The target is a bacterial GIY-YIG domain-containing protein.

Target sequence: MEIKAYMYVLECSDGSLYTGYTTDVKKRVDTHNAGKGAKYTRARLPVTLLYQEEFPDKPSAMSAETLFKRKTRQQKLEYIADKKK

Starting antibody Fv, numbered sequentially along each chain: VH: DVQLQESGPSLVKPSQTLSLTCSVTGDSVASHAWSWIRKFPGNRLEYMGYVLSNGNTYYNPSLKSRISITRDTSKNQYYLDLNSVTTEDTATYYCANFFLDYWGQGTLVTVSA VL: DIVLTQSPATLSVTPGNSVSLSCRASQSVGDFLHWYQQKSHESPRLLIKYASLRLSGIPSRFSGSGSGTDFTLSINSVETEDFGMYFCQQRASKLQTFGGGTKLEIK

Modelled complex:
Amino acid sequence: MEIKAYMYVLECSDGSLYTGYTTDVKKRVDTHNAGKGAKYTRARLPVTLLYQEEFPDKPSAMSAETLFKRKTRQQKLEYIADKKK
Amino acid sequence: DVQLQESGPSLVKPSQTLSLTCSVTGDSVASHAWSWIRKFPGNRLEYMGYVLSNGNTYYNPSLKSRISITRDTSKNQYYLDLNSVTTEDTATYYCANFFLDYWGQGTLVTVSA
Amino acid sequence: DIVLTQSPATLSVTPGNSVSLSCRASQSVGDFLHWYQQKSHESPRLLIKYASLRLSGIPSRFSGSGSGTDFTLSINSVETEDFGMYFCQQRASKLQTFGGGTKLEIK
Repeated sequence: MEIKAYMYVLECSDGSLYTGYTTDVKKRVDTHNAGKGAKYTRARLPVTLLYQEEFPDKPSAMSAETLFKRKTRQQKLEYIADKKK
Repeated sequence: DVQLQESGPSLVKPSQTLSLTCSVTGDSVASHAWSWIRKFPGNRLEYMGYVLSNGNTYYNPSLKSRISITRDTSKNQYYLDLNSVTTEDTATYYCANFFLDYWGQGTLVTVSA
Repeated sequence: DIVLTQSPATLSVTPGNSVSLSCRASQSVGDFLHWYQQKSHESPRLLIKYASLRLSGIPSRFSGSGSGTDFTLSINSVETEDFGMYFCQQRASKLQTFGGGTKLEIK
């Protein structure tokens, strides 16, 4: 059984960044924009996908999410830029 | 993927209302936020306003309540109405999403007697 | 309103050479500064978000830098397809504004 998981980063309406994990990025973004996502994003709609990264399982994606959340905004943007190379 | 297409008249007389439609495919108008932008002769871009997924709007103060942005979610369309136009409103009008990464092709509207 | 001033207004370049385009904001916009390309008879194309984040599908010869009030778009080894208008745009305020543009033309 292949279960793909993702860490994802949203750009919010105020320019802030939100990080999460999911198995279905498009569905999760739609959930956020419907106002049924996290409290943080509900206050900052609309949101759009800025970055996603695939991992082999949920624990790996959750670990990546945790490490990414520790970054400063500048570090987050630099990380995304380096990964897109 | 998301595609946007403007439609409406290319010629409008002064004092009339300029009305444009944006038809959206590949995503739901009801689920996202959408913008109108215009480009004047001489290449100046002006952000006109947006409508959010909950129906709330924001309008550029320079348009002084002449502007209205509305939606018809059953048709997957949103609209621009600009009242009391003058020749200064001659521009190419674009629909776009809120984040301005998806744009329509643009439609030139000339305001002339 | 936050005013964005782009310079130069016109930049003439021979293909293969590198250029830098300037955008200056009347007050700090942090990194909430984006770059667009617009060729004749086309809609604007988003190149770079947040001063330096190049979008997928944008050639690596495009890069952005800066923060606060001073921003630069660099194009290394300009190609003929790069000629056109370039606009900066800020989203630090609720009223989004655009720079007046820089026209990149063949020398």

All structures and outcomes here are a model's predictions, not laboratory measurements.

In round 1, binding under light-chain Y50E+L53A is predicted to be severely impaired relative to the starting design. Light-chain Tyr50 originally hydrogen-bonds to target Glu11 and rests against Glu11, Arg73 and Leu77, while light-chain Leu53 covers target Leu50, Ile80 and Ala81. The variant cannot be placed reliably on the target. An acid beside Glu11 and a loss of hydrophobic surface are both plausible causes. The starting design remains the current lead.

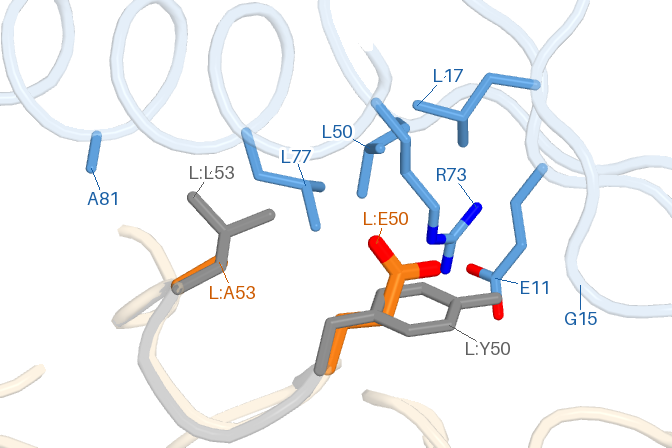
Light-chain Y50E+L53A is overlaid on the earlier pose near target Glu11, Leu50, Arg73, Leu77 and Ala81, with old side chains gray, new ones orange and target residues blue. In every panel, a dashed line is a polar contact in that particular model; some don't hold up in repeat predictions, and the text doesn't count them.

In round 2, the expected effect of heavy-chain F98Y is that binding gets neither stronger nor weaker. Both rings lie against target Ser13 and Pro46 from this CDR-H3 position. The added hydroxyl hydrogen-bonds to the Ser13 backbone, and light-chain Lys49 gains packing against target Glu11, but neither brings an evident benefit. Phe98 is kept.

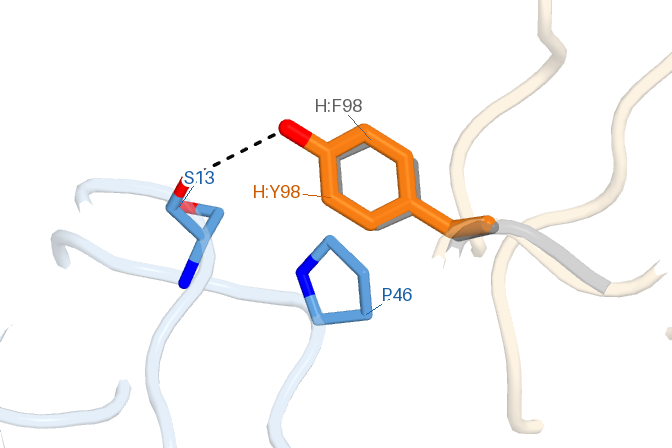
Heavy-chain F98Y is shown with target Ser13 and Pro46.

In round 3, the affinity of the heavy-chain F99D + light-chain L53F variant is estimated to be far lower than that of the current lead. Heavy-chain Phe99 in CDR-H3 spans two target segments, Glu11 to Ser13 and Pro46 to Thr48, and the variant has no dependable binding geometry. Aspartate would remove that broad contact and bring a negative charge near Glu11, although the bulkier light-chain Phe53 may also contribute. Neither substitution is retained.

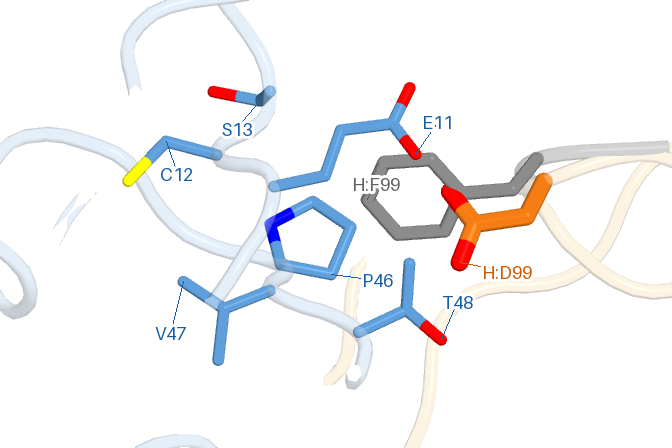
Heavy-chain F99D is overlaid on the earlier pose beside target Glu11 to Ser13 and Pro46 to Thr48.

In round 4, computed affinity following light-chain Y50H decreases relative to the current lead. How the variant sits on the target is uncertain. Histidine is aromatic and can hydrogen-bond, but it is shorter than tyrosine and probably cannot reach target Glu11 from CDR-L2 while also covering Arg73 and Leu77. Tyr50 stays.

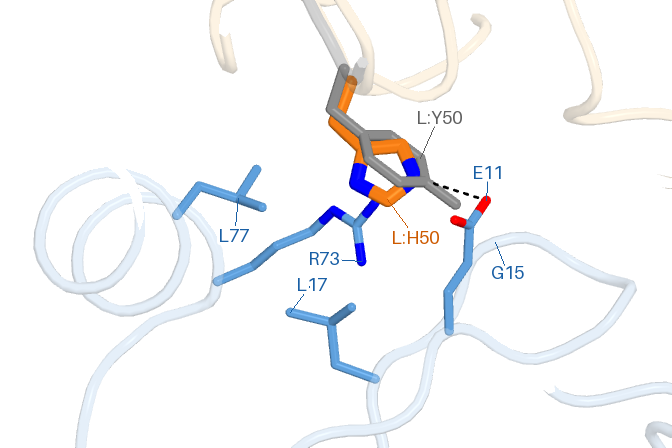
Light-chain Y50H is shown with target Glu11, Gly15, Leu17, Arg73 and Leu77.

In round 5, the prediction flags heavy-chain S31R+H32R as probably tighter than the current lead. In CDR-H1, Ser31 only grazes target Asn33, as does the arginine that replaces it. His32 lies against the same asparagine, whereas Arg32 forms a salt bridge with target Asp30. Elsewhere, heavy-chain Phe99 loses its contact with target Ser13. Added positive charge plausibly suits this target helix, where Asp30 starts out close to another acid, heavy-chain Asp27, but the gain cannot be assigned to either arginine alone. Both are carried forward.

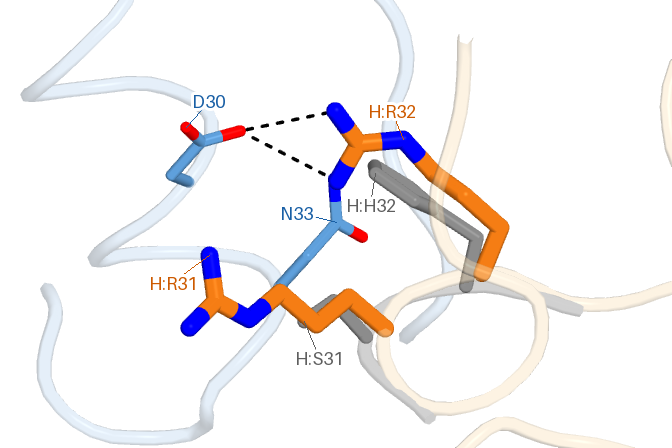
Heavy-chain S31R+H32R is shown with target Asp30 and Asn33.

Round 6 repeats heavy-chain F98Y on the new lead, and the modelled binding outlook is likely negative. Tyrosine again preserves the packing against target Ser13 and Pro46 and adds a hydrogen bond to the Ser13 backbone, so the contacts do not explain the decline. A substitution that is neutral in one background can be unfavorable in another. Phe98 is retained.

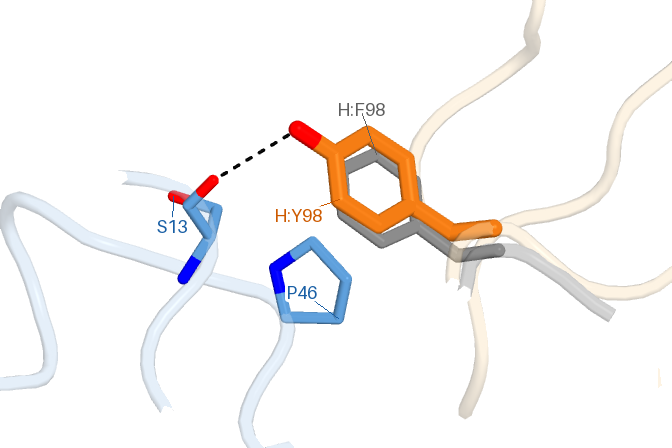
Heavy-chain F98Y appears beside target Ser13 and Pro46.

In round 7, binding under light-chain R91L is predicted to be strongly impaired. Arg91 in CDR-L3 forms a salt bridge with target Glu11, and the leucine variant yields no trustworthy complex. Glu11 is surrounded by binder side chains, so replacing a positive neighbor with a hydrocarbon may leave its charge poorly compensated. The substitution is dropped.

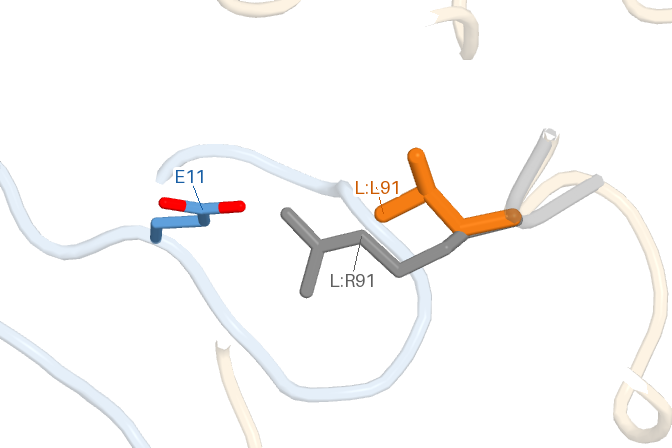
Light-chain R91L is overlaid on the earlier pose next to target Glu11.

In round 8, the expected effect of heavy-chain S53V is that binding gets stronger. This CDR-H2 position makes only marginal contact with target Asn33 as either serine or valine, which leaves the gain unexplained. The branched side chain might steady the loop, but that is conjecture. Val53 joins the two CDR-H1 arginines in the current lead.

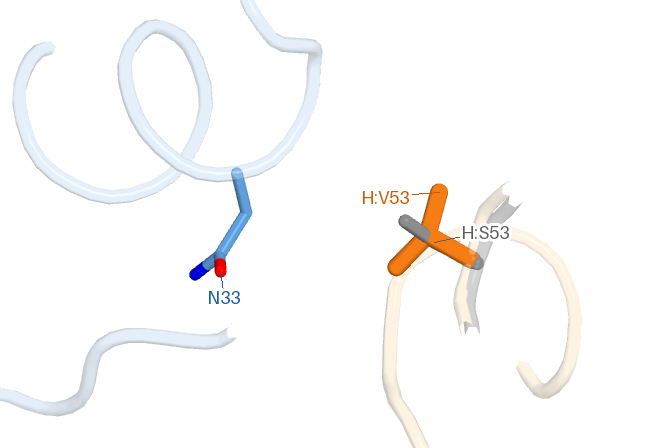
Heavy-chain S53V is shown with target Asn33.

In round 9, the heavy-chain R32L variant's affinity is estimated to be higher than that of the current lead. The salt bridge from Arg32 to target Asp30 disappears, and Leu32 merely brushes target Asn33. In the resulting complex, however, heavy-chain Arg31 pairs with Asp30. One arginine may therefore be enough for this acid, with a second adding mainly repulsion or a desolvation cost. Leu32 is carried forward with Arg31 and Val53.

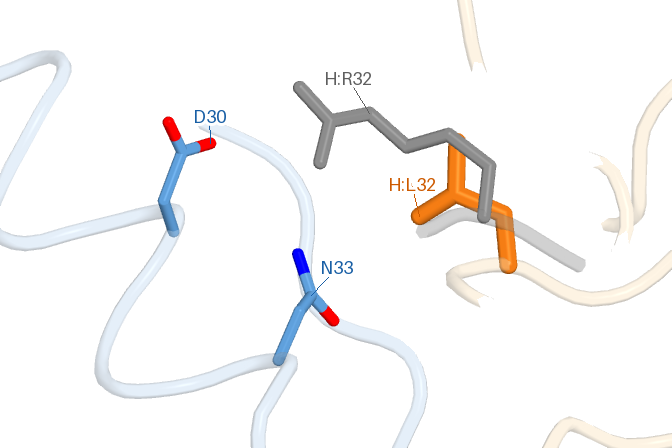
Heavy-chain R32L is shown with target Asp30 and Asn33.

In round 10, computed affinity following heavy-chain F98L + light-chain Y50Q decreases sharply. In the current lead, heavy-chain Phe98 covers target Ser13 and Pro46, while light-chain Tyr50 hydrogen-bonds to target Glu11 and lies against Glu11, Gly15 and Arg73. No reliable arrangement emerges for the variant. Removing two rigid rings probably costs considerable packing, though their shares cannot be separated. The lead is unchanged.

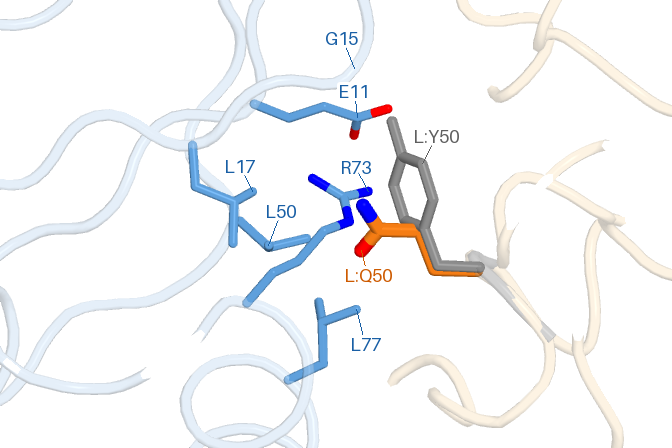
Light-chain Y50Q is overlaid on the earlier pose among target Glu11, Gly15, Leu17, Leu50, Arg73 and Leu77.

In round 11, the prediction flags heavy-chain F99L + light-chain D31S as probably much looser than the current lead. Heavy-chain Phe99 contacts both target segments around Cys12 and Val47, and light-chain Asp31 in CDR-L1 forms a salt bridge with target Arg73. The variant's placement is unresolved. Leucine is hydrophobic but lacks the flat ring face, and serine has no charge to offer Arg73, so either loss could be responsible. Both substitutions are discarded.

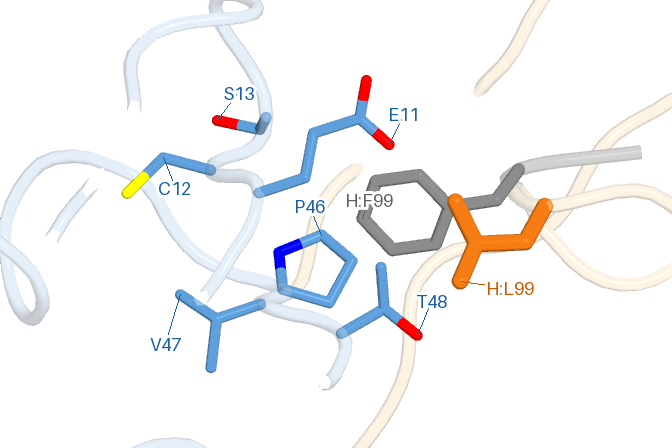
Heavy-chain F99L is shown with target Glu11 to Ser13 and Pro46 to Thr48.

In round 12, the modelled binding outlook for heavy-chain L52I + light-chain L53Q is strongly negative. Heavy-chain residue 52 in CDR-H2 trades a glancing contact with target Pro46 for packing against Leu45. Light-chain residue 53 leaves target Leu50, Ile80 and Ala81 and only skims Lys84. The binder shifts as well: light-chain Phe32 gains contacts with target Glu11, Leu17 and Leu77, but heavy-chain Phe99 loses target Cys12 and Val47, and light-chain Asp31 loses its salt bridge to target Arg73. A polar amide probably suits the hydrophobic patch poorly, although the isoleucine may share the blame. Neither is kept.

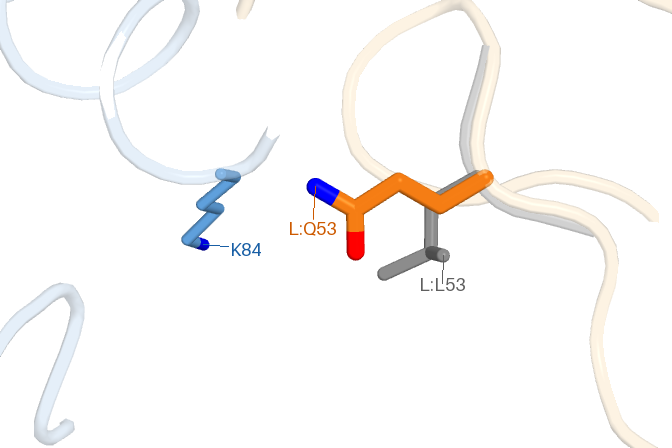
Light-chain L53Q is shown near target Lys84, with the previous binder overlaid on the new pose.

In round 13, binding under heavy-chain F98V is predicted to be severely impaired. The variant cannot be positioned with confidence, and valine is probably too short to replace the phenyl ring against target Ser13 and Pro46. Since tyrosine is at best neutral here, the position appears to prefer a plain aromatic ring. Phe98 remains.

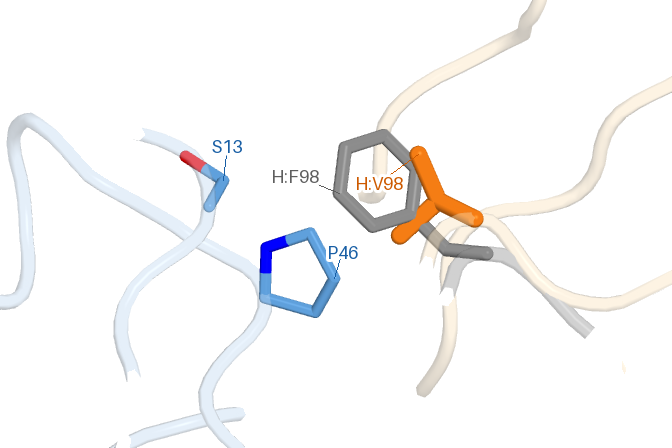
Heavy-chain F98V is shown with target Ser13 and Pro46.

In round 14, the expected effect of light-chain D31E is that binding gets much weaker. Glutamate keeps the salt bridge to target Arg73 but lacks aspartate's close packing against it. Light-chain Lys49 and Leu53 also lose packing against target Glu11 and Ile80, respectively. Heavy-chain Leu52 and Val53 settle against target Pro46 and Asn33, while heavy-chain Arg31 comes near the like-charged target Lys26. The extra methylene may disturb the fit across the interface, which suggests that length matters here as well as charge. Asp31 is retained.

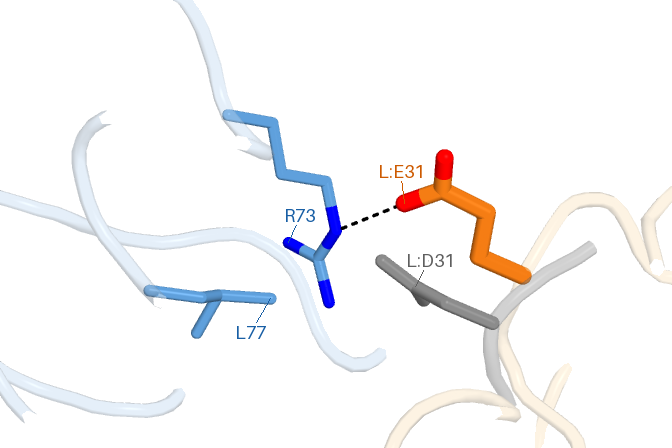
Light-chain D31E is shown with target Arg73 and Leu77.

In round 15, the affinity of the heavy-chain F98W + light-chain D31N variant is estimated to be far lower than that of the current lead. Tryptophan keeps the contacts with target Ser13 and Pro46 and adds a hydrogen bond to the Ser13 backbone. Asparagine replaces the salt bridge and packing at target Arg73 with a hydrogen bond. The binder moves, and light-chain Tyr50 loses contact with target Gly15. The larger ring, the missing charge or both may be the cause, and the pair is rejected.

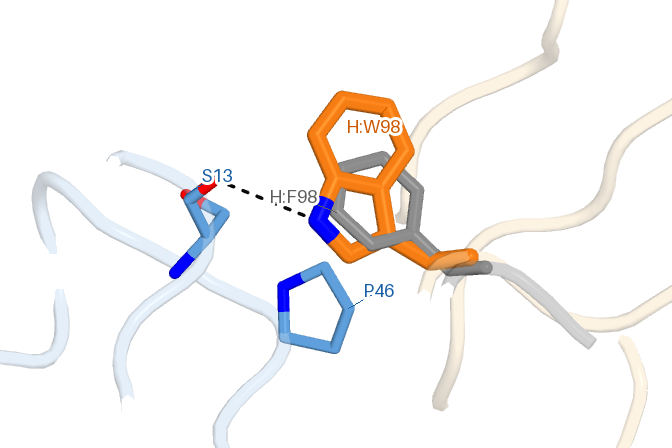
Heavy-chain F98W is shown with target Ser13 and Pro46.

The best design overall is the round 9 variant, which differs from the start by heavy-chain S31R+H32L+S53V. It is predicted to bind far better than the starting design, and its interface is modelled with confidence.

Final sequence: VH: DVQLQESGPSLVKPSQTLSLTCSVTGDSVARLAWSWIRKFPGNRLEYMGYVLVNGNTYYNPSLKSRISITRDTSKNQYYLDLNSVTTEDTATYYCANFFLDYWGQGTLVTVSA VL: DIVLTQSPATLSVTPGNSVSLSCRASQSVGDFLHWYQQKSHESPRLLIKYASLRLSGIPSRFSGSGSGTDFTLSINSVETEDFGMYFCQQRASKLQTFGGGTKLEIK

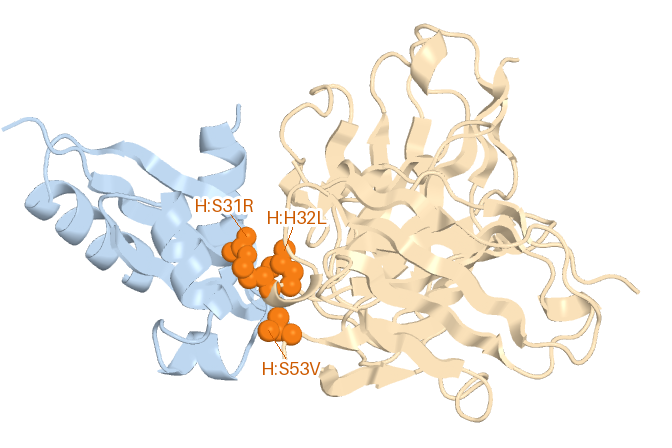
The final complex is shown with the target pale blue, the binder pale orange and the side chains of heavy-chain S31R+H32L+S53V as orange spheres.

Against this target, the predictions favor an aromatic center flanked by matched charges. Heavy-chain Phe98 and Phe99 cover the target surface around Ser13 and Pro46, light-chain Tyr50 hydrogen-bonds to target Glu11, and light-chain Phe32 lies against target Gly15 and Arg73. Light-chain Leu53 supplies a hydrophobic partner for target Leu50, Ile80 and Ala81. The case for Phe99 and Leu53 rests on contacts and paired substitutions, and that for Phe32 on contacts alone.

Among the charges, the predictions favor a short acid, light-chain Asp31, at target Arg73, and a base, light-chain Lys49, at target Glu11. Light-chain Arg91 is also worth keeping, although its salt bridge to Glu11 is not seen in the final complex. The predicted gains come at the heavy-chain edge of the interface, with an arginine at position 31 facing target Asp30 and aliphatic residues at positions 32 and 53 near target Asn33. The changes to avoid are shrinking the central rings, lengthening light-chain Asp31 and removing the charge of light-chain Arg91. An extra hydrogen bond from heavy-chain position 98 brings no predicted benefit.